Q: What is the starting design, and how does it sit?

A: It is a 72-residue minibinder against an RNA polymerase sigma factor from Bacillales. Which sequences are we reading?

Q: The target is MTFNFEKEYEAHSDRIYQYIYFLVGHTETAEDLTQETFIKAMQYSTSFRQEASTFTWLMKIARNLTYDYFRRKRLIQFLPFRKEYDNRETVFTPEKWLENHEESKRLYEALHQLKLDYREAIVLRKIEGFSIKESVEILGWKEAKVKNCTERGMKALKQILLKGGEEHES

The starting binder is QNYEGLSKKEKKIYKKGALMMKEATILLFAAILEYFEDHGKEYSSEKDKEEYQEVLRLINKYKRFYEEIEKL

Computed backbone of the complex, before any changes:
């Protein structure tokens, strides 16, 4: 099996970026992890088995890298945080777009308040449109966990979003 | 000017990113509505009815923004 980096990046990088962005909520991090996903895919291409689609395989790599990011982020709490923001200005970042779209900002803030398992399930099932079976393959969870995290995650997301609206005093 | 002052290439990048955010937003609010409908949840409280109507209002608002982005 041969992995064609240019072909696969053109075909899938936007959706891989989208998946990572909606989990981490930070443009530069999502760009970096997207690039790393495809680099890792190239490194492992001779080990890739044709048991899943290339996109599903890329999603598994992206998910693993994203969880490594969250582990590193937790470890940073024991050290002074350093700003690594080098990207001063681009034509578009989701963060800048959200500054002018308050209701969307509230939605994504609520999404990021969820437990990671709930957020994973919602992003895969409701934004990316993966079936329960495909989500099982990407996450390595039992089907019951995918279903439960989707249901409980949607309930929690709704409550956070609508509670935020109720907390306005004026 | 923000959007109007962009080059043709820059406008394409902006539109792509804005559409990503709008589409995901619509999908999430639609999923919240489906959660209400699929679970046959108790509508006996006025709060549940108000929450459902608020989500409808938000999805309609975002559909208008989606149409605006499509014109770019």
């Amino acid at each position: 099996m041969t992995f064609n980096f240019e072909k696969e990046y053109e075909a899938h990088s936007d959706r891989i970026y989208q998946y990572i962005y909606f989990l981490v909520g930070h443009t530069e991090t999502a760009e970096d992890l997207t690039q790393e996903t495809f680099i890792k895919a190239m490194q492992y291409s001779t080990s890739f088995r044709q048991e899943a689609s290339t996109f599903t395989w890329l999603m598994k790599i992206a998910r693993n890298l994203t969880y490594d990011y969250f582990r590193r982020k937790r470890l940073i709490q024991f050290l002074p945080f350093r700003k690594e923001y080098d990207n001063r200005e681009t034509v578009f970042t989701p963060e800048k777009w959200l500054e002018n779209h308050e209701e969307s900002k509230r939605l994504y803030e609520a999404l990021h308040q969820l437990k990671l398992d709930y957020r994973e399930a919602i992003v895969l099932r409701k934004i990316e449109g993966f079936s329960i079976k495909e989500s099982v393959e990407i996450l390595g969870w039992k089907e019951a966990k995918v279903k439960n995290c989707t249901e409980r995650g949607m309930k929690a997301l709704k409550q956070i979003l609508l509670k935020g609206g109720e907390e306005h005093e004026s | 000017q923000n959007y109007e002052g962009l080059s043709k290439k820059e406008k394409k990048i902006y539109k792509k990113g804005a559409l990503m955010m709008k589409e995901a937003t619509i999908l999430l609010f639609a999923a919240i509505l489906e959660y209400f409908e699929d679970h046959g949840k108790e509508y006996s409280s006025e709060k549940d009815k108000e929450e459902y109507q608020e989500v409808l209002r938000l999805i309609n608002k975002y559909k208008r923004f989606y149409e605006e982005i499509e014109k770019l």

A: The binder's first helix supplies most of the interface, running from target V91 and F92, past F22, Y108 and I127, to M154 and K158. Its second helix meets target E103, S104 and L162. All structures and outcomes here come from computational prediction, and none has been confirmed by experiment.

Q: Round 1 mutates the binder with Q1M, Y35F, F36M and E51Q. What do those positions touch?

A: Q1 has no lasting contact. On the first helix, Y35 lies against target E151, M154 and K155, and F36 against K158. On the second, E51 forms a salt bridge with K158 and touches L162. The set is predicted to improve binding and becomes the working design. F35 trades E151 for K158, M36 stays on K158, Q51 keeps only L162, and M1 grazes V91. Nonpolar side chains may suit the lysines' hydrocarbon stems, though no single mutation can take the credit.

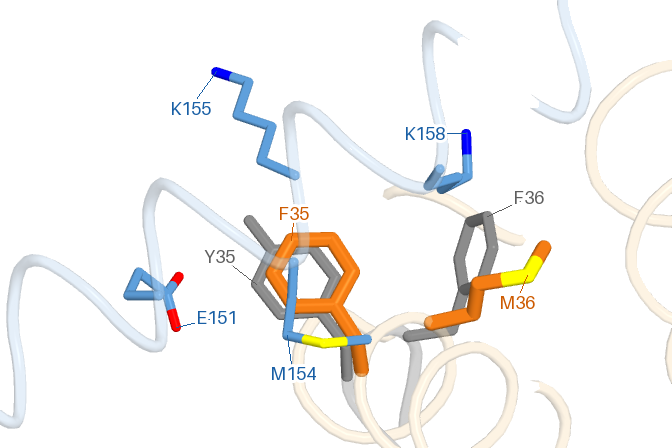
Binder Y35F and F36M beside target E151, M154, K155 and K158, with old side chains gray, new ones orange and target residues blue. In every panel, a dashed line is a polar contact in that particular model; a bond that most other predictions lack is treated as absent in the text.

Q: Round 2 tries T25L, L28V, F35N and M36D. What happens?

A: T25 hydrogen-bonds to target S104 and Y108, L28 nestles against L107, Y108 and I127, and F35 and M36 cover K158. The variant comes out behind in the prediction and is dropped. The binder shifts, L25 loses the hydrogen bonds, V28 leaves Y108, and N35 retains only M154. These losses probably outweigh D36's new salt bridge with K158.

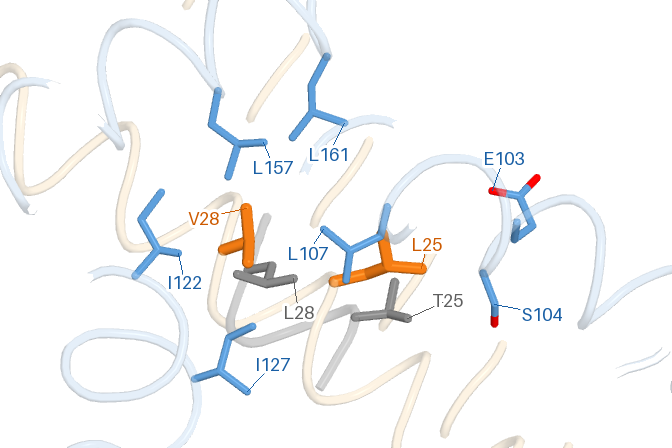
Binder L28V and T25L near target E103, S104, L107 and I127.

Q: What about S44D and I69T in round 3?

A: Neither S44, in a loop, nor I69, on the second helix, steadily touches the target. The pair is predicted to improve binding and joins the working design. The new residues also lack steady contacts, so the interface offers no clear explanation.

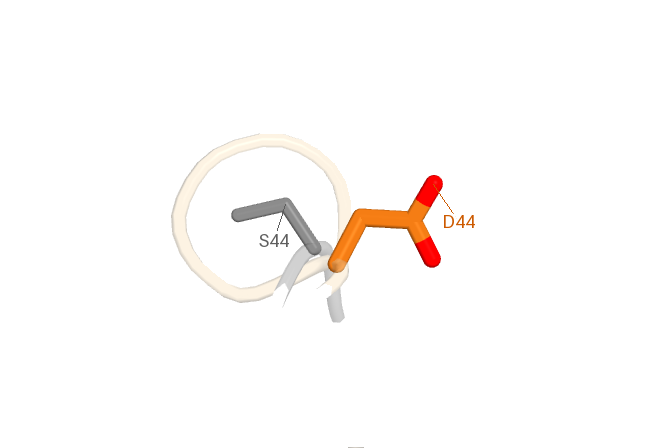
Binder S44D, with no target residue close enough to draw.

Q: Round 4 combines Y14F, M20F, L28Y and F65V. How does it fare?

A: Y14 rests on target F92, M20 on Y17 and Q18, L28 on the patch around Y108, and F65 on H101. This falls far behind in the prediction and is discarded. No reliable binding arrangement emerges. Tyrosine may be too bulky at position 28, but that is a guess.

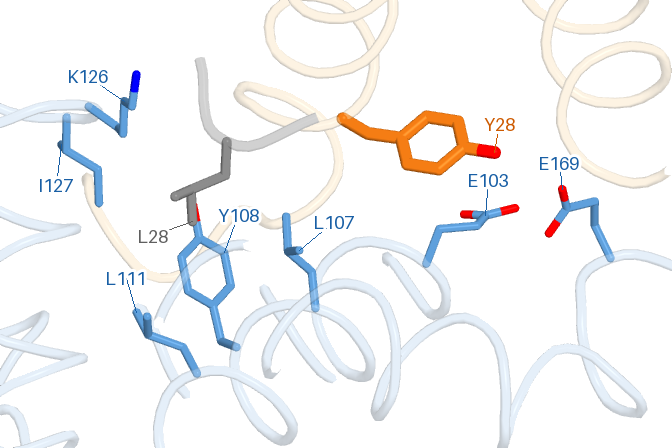
Binder L28Y, overlaid on the earlier design's pose, near target L107, Y108, L111 and I127.

Q: And Y14F with Q51E, in round 5?

A: Y14 contacts target F92, and Q51 contacts L162. The pair is predicted to impair binding severely, so neither stays. F14 adds W97 and E51 restores the K158 salt bridge, but binder E10 and I13 leave target V91. That loosening may matter more than the gains.

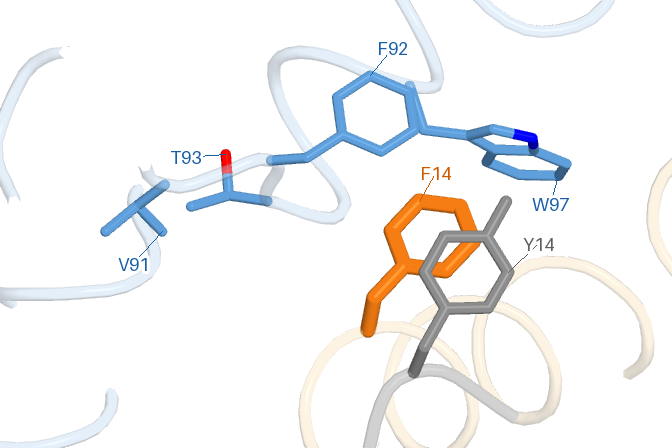
Binder Y14F beside target V91, F92, T93 and W97.

Q: Round 6 brings M20V and T25M. What changes?

A: M20 spans target Y17 and Q18, while T25 hydrogen-bonds to S104 and Y108. The variant comes out far behind in the prediction and is set aside. V20 reaches only Q18, and M25 touches F22, S104 and L107 without those bonds. As with leucine earlier, losing threonine's hydroxyl is a plausible cost.

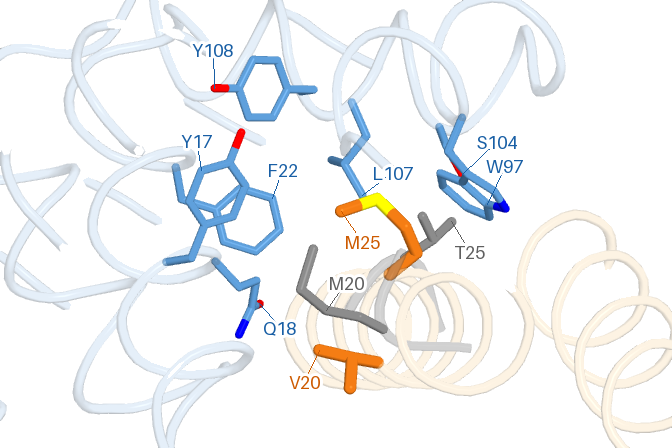
Binder T25M and M20V near target Y17, Q18, F22, S104 and Y108.

Q: What do E10Y and A31W do in round 7?

A: E10 touches target V91, and A31 sits against K126 and M154. Together they are predicted to impair binding greatly, and the working design stands. The complex is too uncertain to read contacts from, though tryptophan may simply overfill alanine's space.

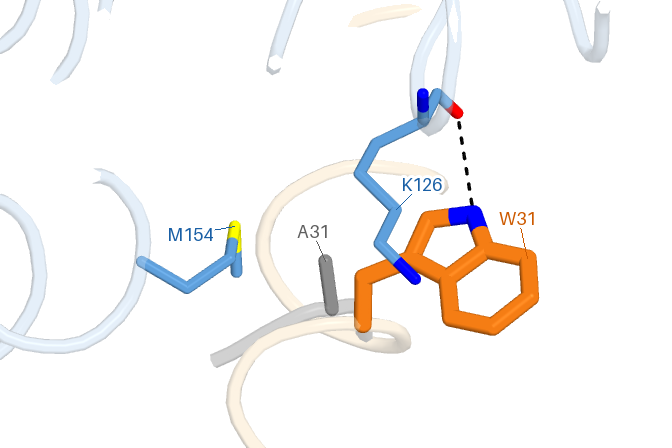
Binder A31W beside target K126 and M154.

Q: Round 8 pairs L27D with M36F. How does that go?

A: L27 leans on target I127, and M36 on K158. The prediction puts this far behind, so it is dropped. D27 only skims K126 and I127, while F36 touches K158 and L162. A charge beside nonpolar I127 is a likely cost, but undoing F36M may contribute.

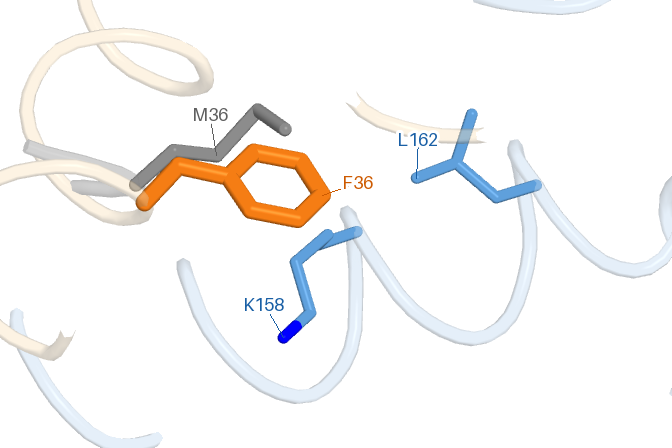
Binder M36F beside target K158 and L162.

Q: Round 9 has K16R, I32W, F35N and Y62Q. What is at stake?

A: K16 forms a salt bridge with target D14. I32 and F35 cover M154 and K158, and Y62 touches W97 and H101 while hydrogen-bonding to E103 and the S104 backbone. The set is predicted to impair binding sharply and is not kept. Its placement is unreliable, perhaps because several anchors change at once.

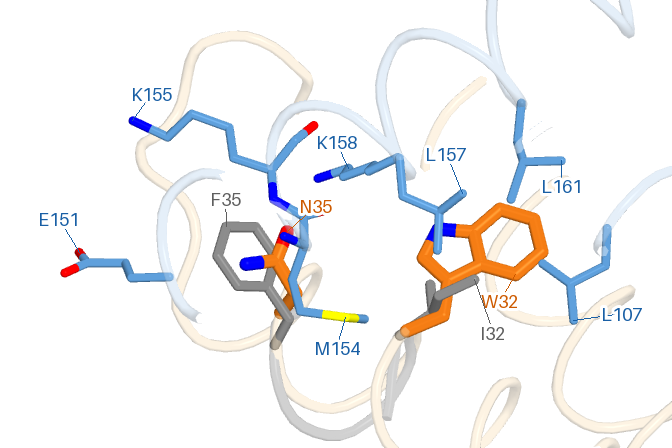
Binder I32W and F35N near target M154, K155, L157 and K158.

Q: How about G17F and M21L in round 10?

A: Binder G17 just brushes target F92, while binder M21 nests among target Y21, F22, F92, P94, W97, L98 and Y108. The pair lands far behind in the prediction and is discarded. F17 meets target Y17 and P94, but L21 keeps only F22, W97 and Y108. Branched leucine probably fills this pocket less well than long, flexible methionine.

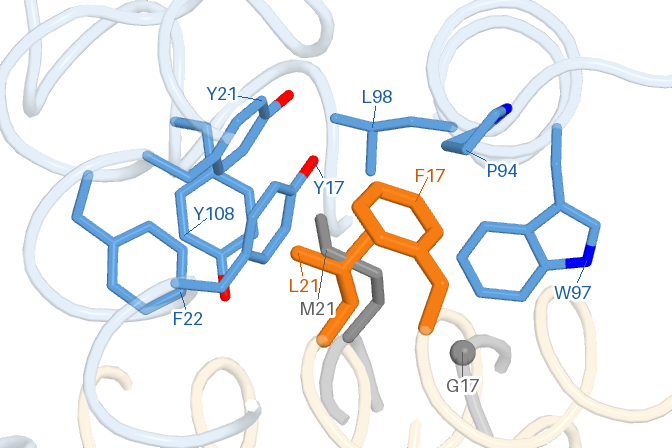
Binder M21L and G17F among target Y17, Y21, F22, P94, W97 and Y108.

Q: Round 11 tests E10F, A24V, L27I and A31L. What follows?

A: E10 meets target V91, A24 meets F22, L27 meets I127, and A31 meets K126 and M154. The combination is predicted to impair binding heavily and goes no further. No dependable complex is modelled. Enlarging both alanines could hold the helix away from the target.

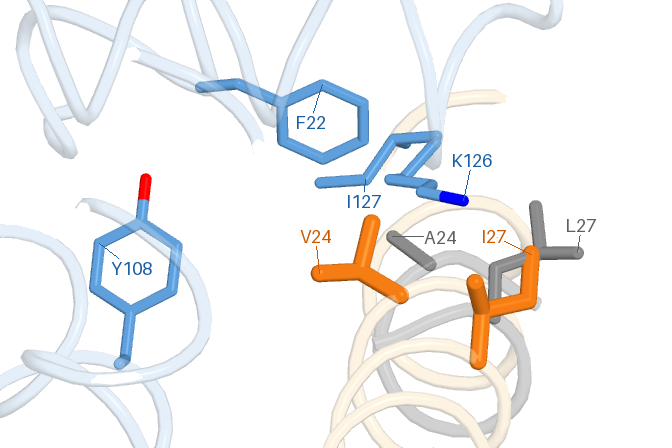
Binder A24V and L27I near target F22, Y108, K126 and I127.

Q: And Y14N with G17I, in round 12?

A: Both positions face target F92, G17 only lightly. This comes out far behind in the prediction, leaving the working design unchanged. N14 hydrogen-bonds to the F92 backbone and I17 touches F92, T93 and P94, yet binder E10 and I13 lose V91. Bulk at position 17 may displace this target loop.

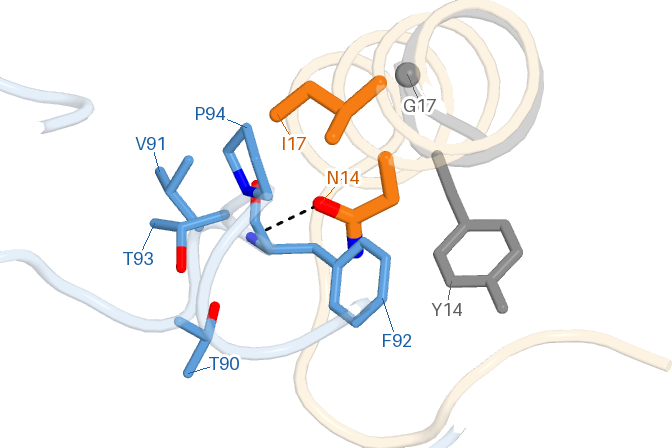
Binder Y14N and G17I beside target V91, F92, T93 and P94.

Q: Round 13 makes L27V, M36E, H39N and F65G. With what result?

A: L27 contacts target I127, M36 contacts K158, F65 contacts H101, and H39 hydrogen-bonds to E151. These are predicted to impair binding greatly and are left out. E36 gains a salt bridge with K158, but V27 and N39 scarcely reach the target and G65 has no steady contact. The shorter side chains probably give up too much surface.

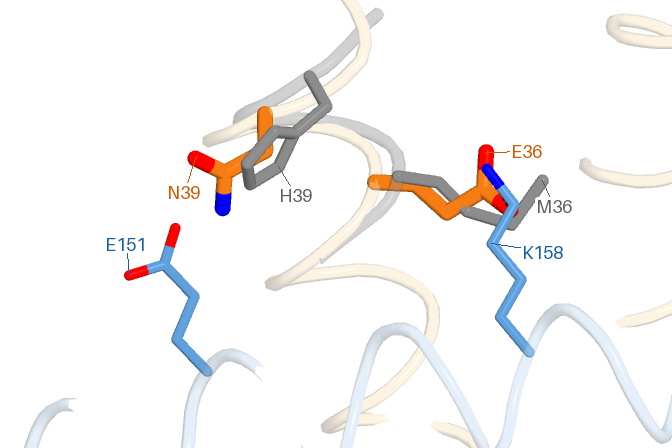
Binder M36E and H39N beside target E151 and K158.

Q: What of E10R, A31W, E54Q and Y62K in round 14?

A: E10 touches target V91, A31 touches K126 and M154, and Y62 spans W97, H101, E103 and S104. E54 has no stable partner. The variant trails far behind in the prediction and is dropped. Its position on the target is unresolved, as with both earlier enlargements of A31, which suggests crowding there.

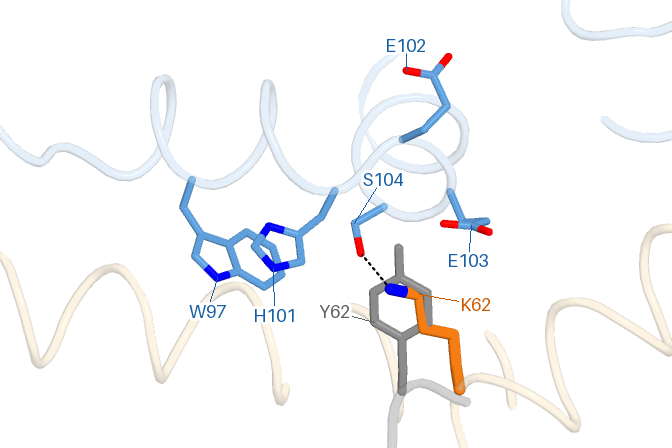
Binder Y62K near target W97, H101, E103 and S104.

Q: Round 15 tries G17V and Y62R. What happens?

A: G17 grazes target F92, and Y62 supplies ring contacts and hydrogen bonds around E103. The pair is predicted to impair binding severely and is not adopted. R62 keeps only a hydrogen bond to S104, apparently unable to replace the ring. V17 touches F92, T93 and P94, but the V91 contacts of binder E10 and I13 vanish, as with every glycine replacement here.

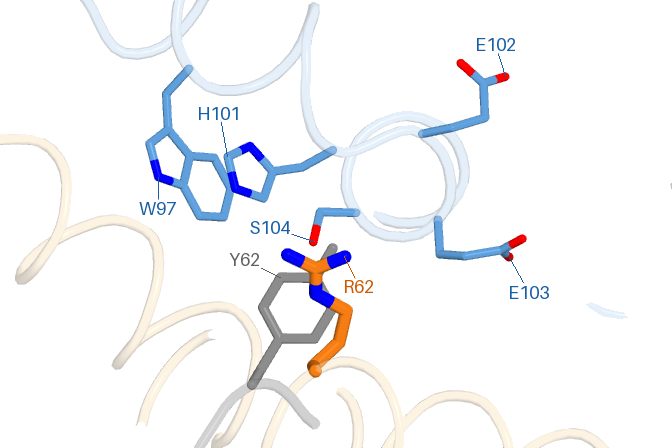
Binder Y62R near target W97, H101, E103 and S104.

Q: Round 16 combines Y14E, K16L, L58Y and F65L. How does it compare?

A: Y14 rests on target F92, L58 on E103 and F65 on H101, while K16 pairs with target D14. It comes out far behind in the prediction and is discarded. E14 and Y58 keep their partners, but L16 loses the salt bridge and L65 hardly reaches H101. Both losses plausibly contribute.

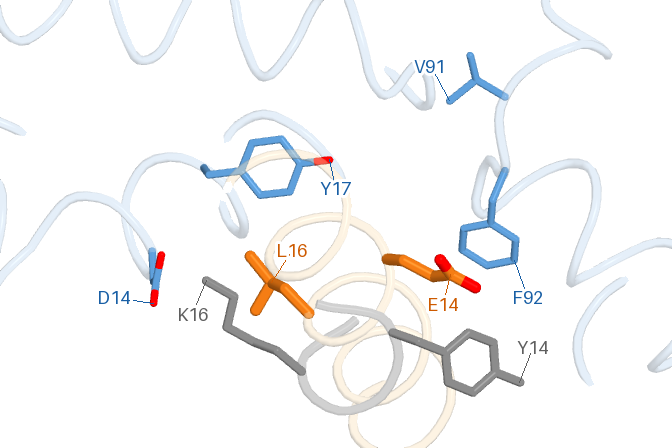
Binder Y14E and K16L near target D14, Y17, V91 and F92.

Q: Which design is best overall?

A: The working design from round 3, carrying Q1M, Y35F, F36M, S44D, E51Q and I69T. It comes out far ahead of the start in the prediction, with a confidently modelled interface.

Its sequence is MNYEGLSKKEKKIYKKGALMMKEATILLFAAILEFMEDHGKEYDSEKDKEQYQEVLRLINKYKRFYEETEKL

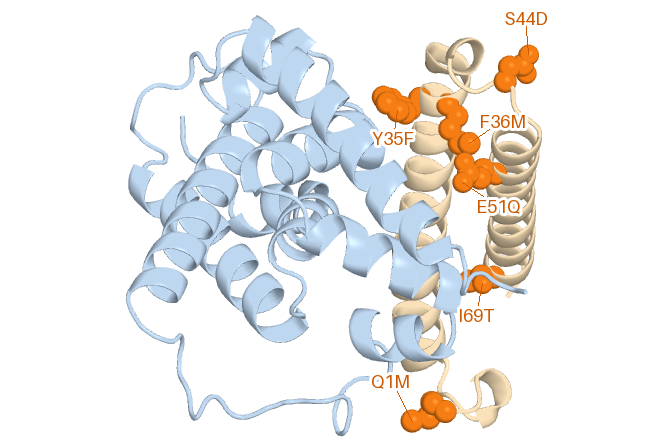
The final complex, with the target pale blue, the binder pale orange and side chains that differ from the start as orange spheres.

Q: What does this target want from a binder?

A: The predictions favor a largely nonpolar helix face: binder M21 in the target's aromatic pocket, L27 and L28 at I127, and I32, F35 and M36 around M154 and K158. They favor precise polar partners too: binder T25 for target S104 and Y108, K16 for D14, and H39 for E151. Rings appear to suit binder positions 14, 62 and 65, with Y62 both covering surface and hydrogen-bonding.

Since mutations came in groups, the cautions are inferences. Avoid enlarging binder G17, A24 or A31, shortening the nonpolar anchors, or replacing T25 with a purely hydrophobic residue. Acidic partners for target K158 are no shortcut either, as every variant that adds one comes out behind in the prediction.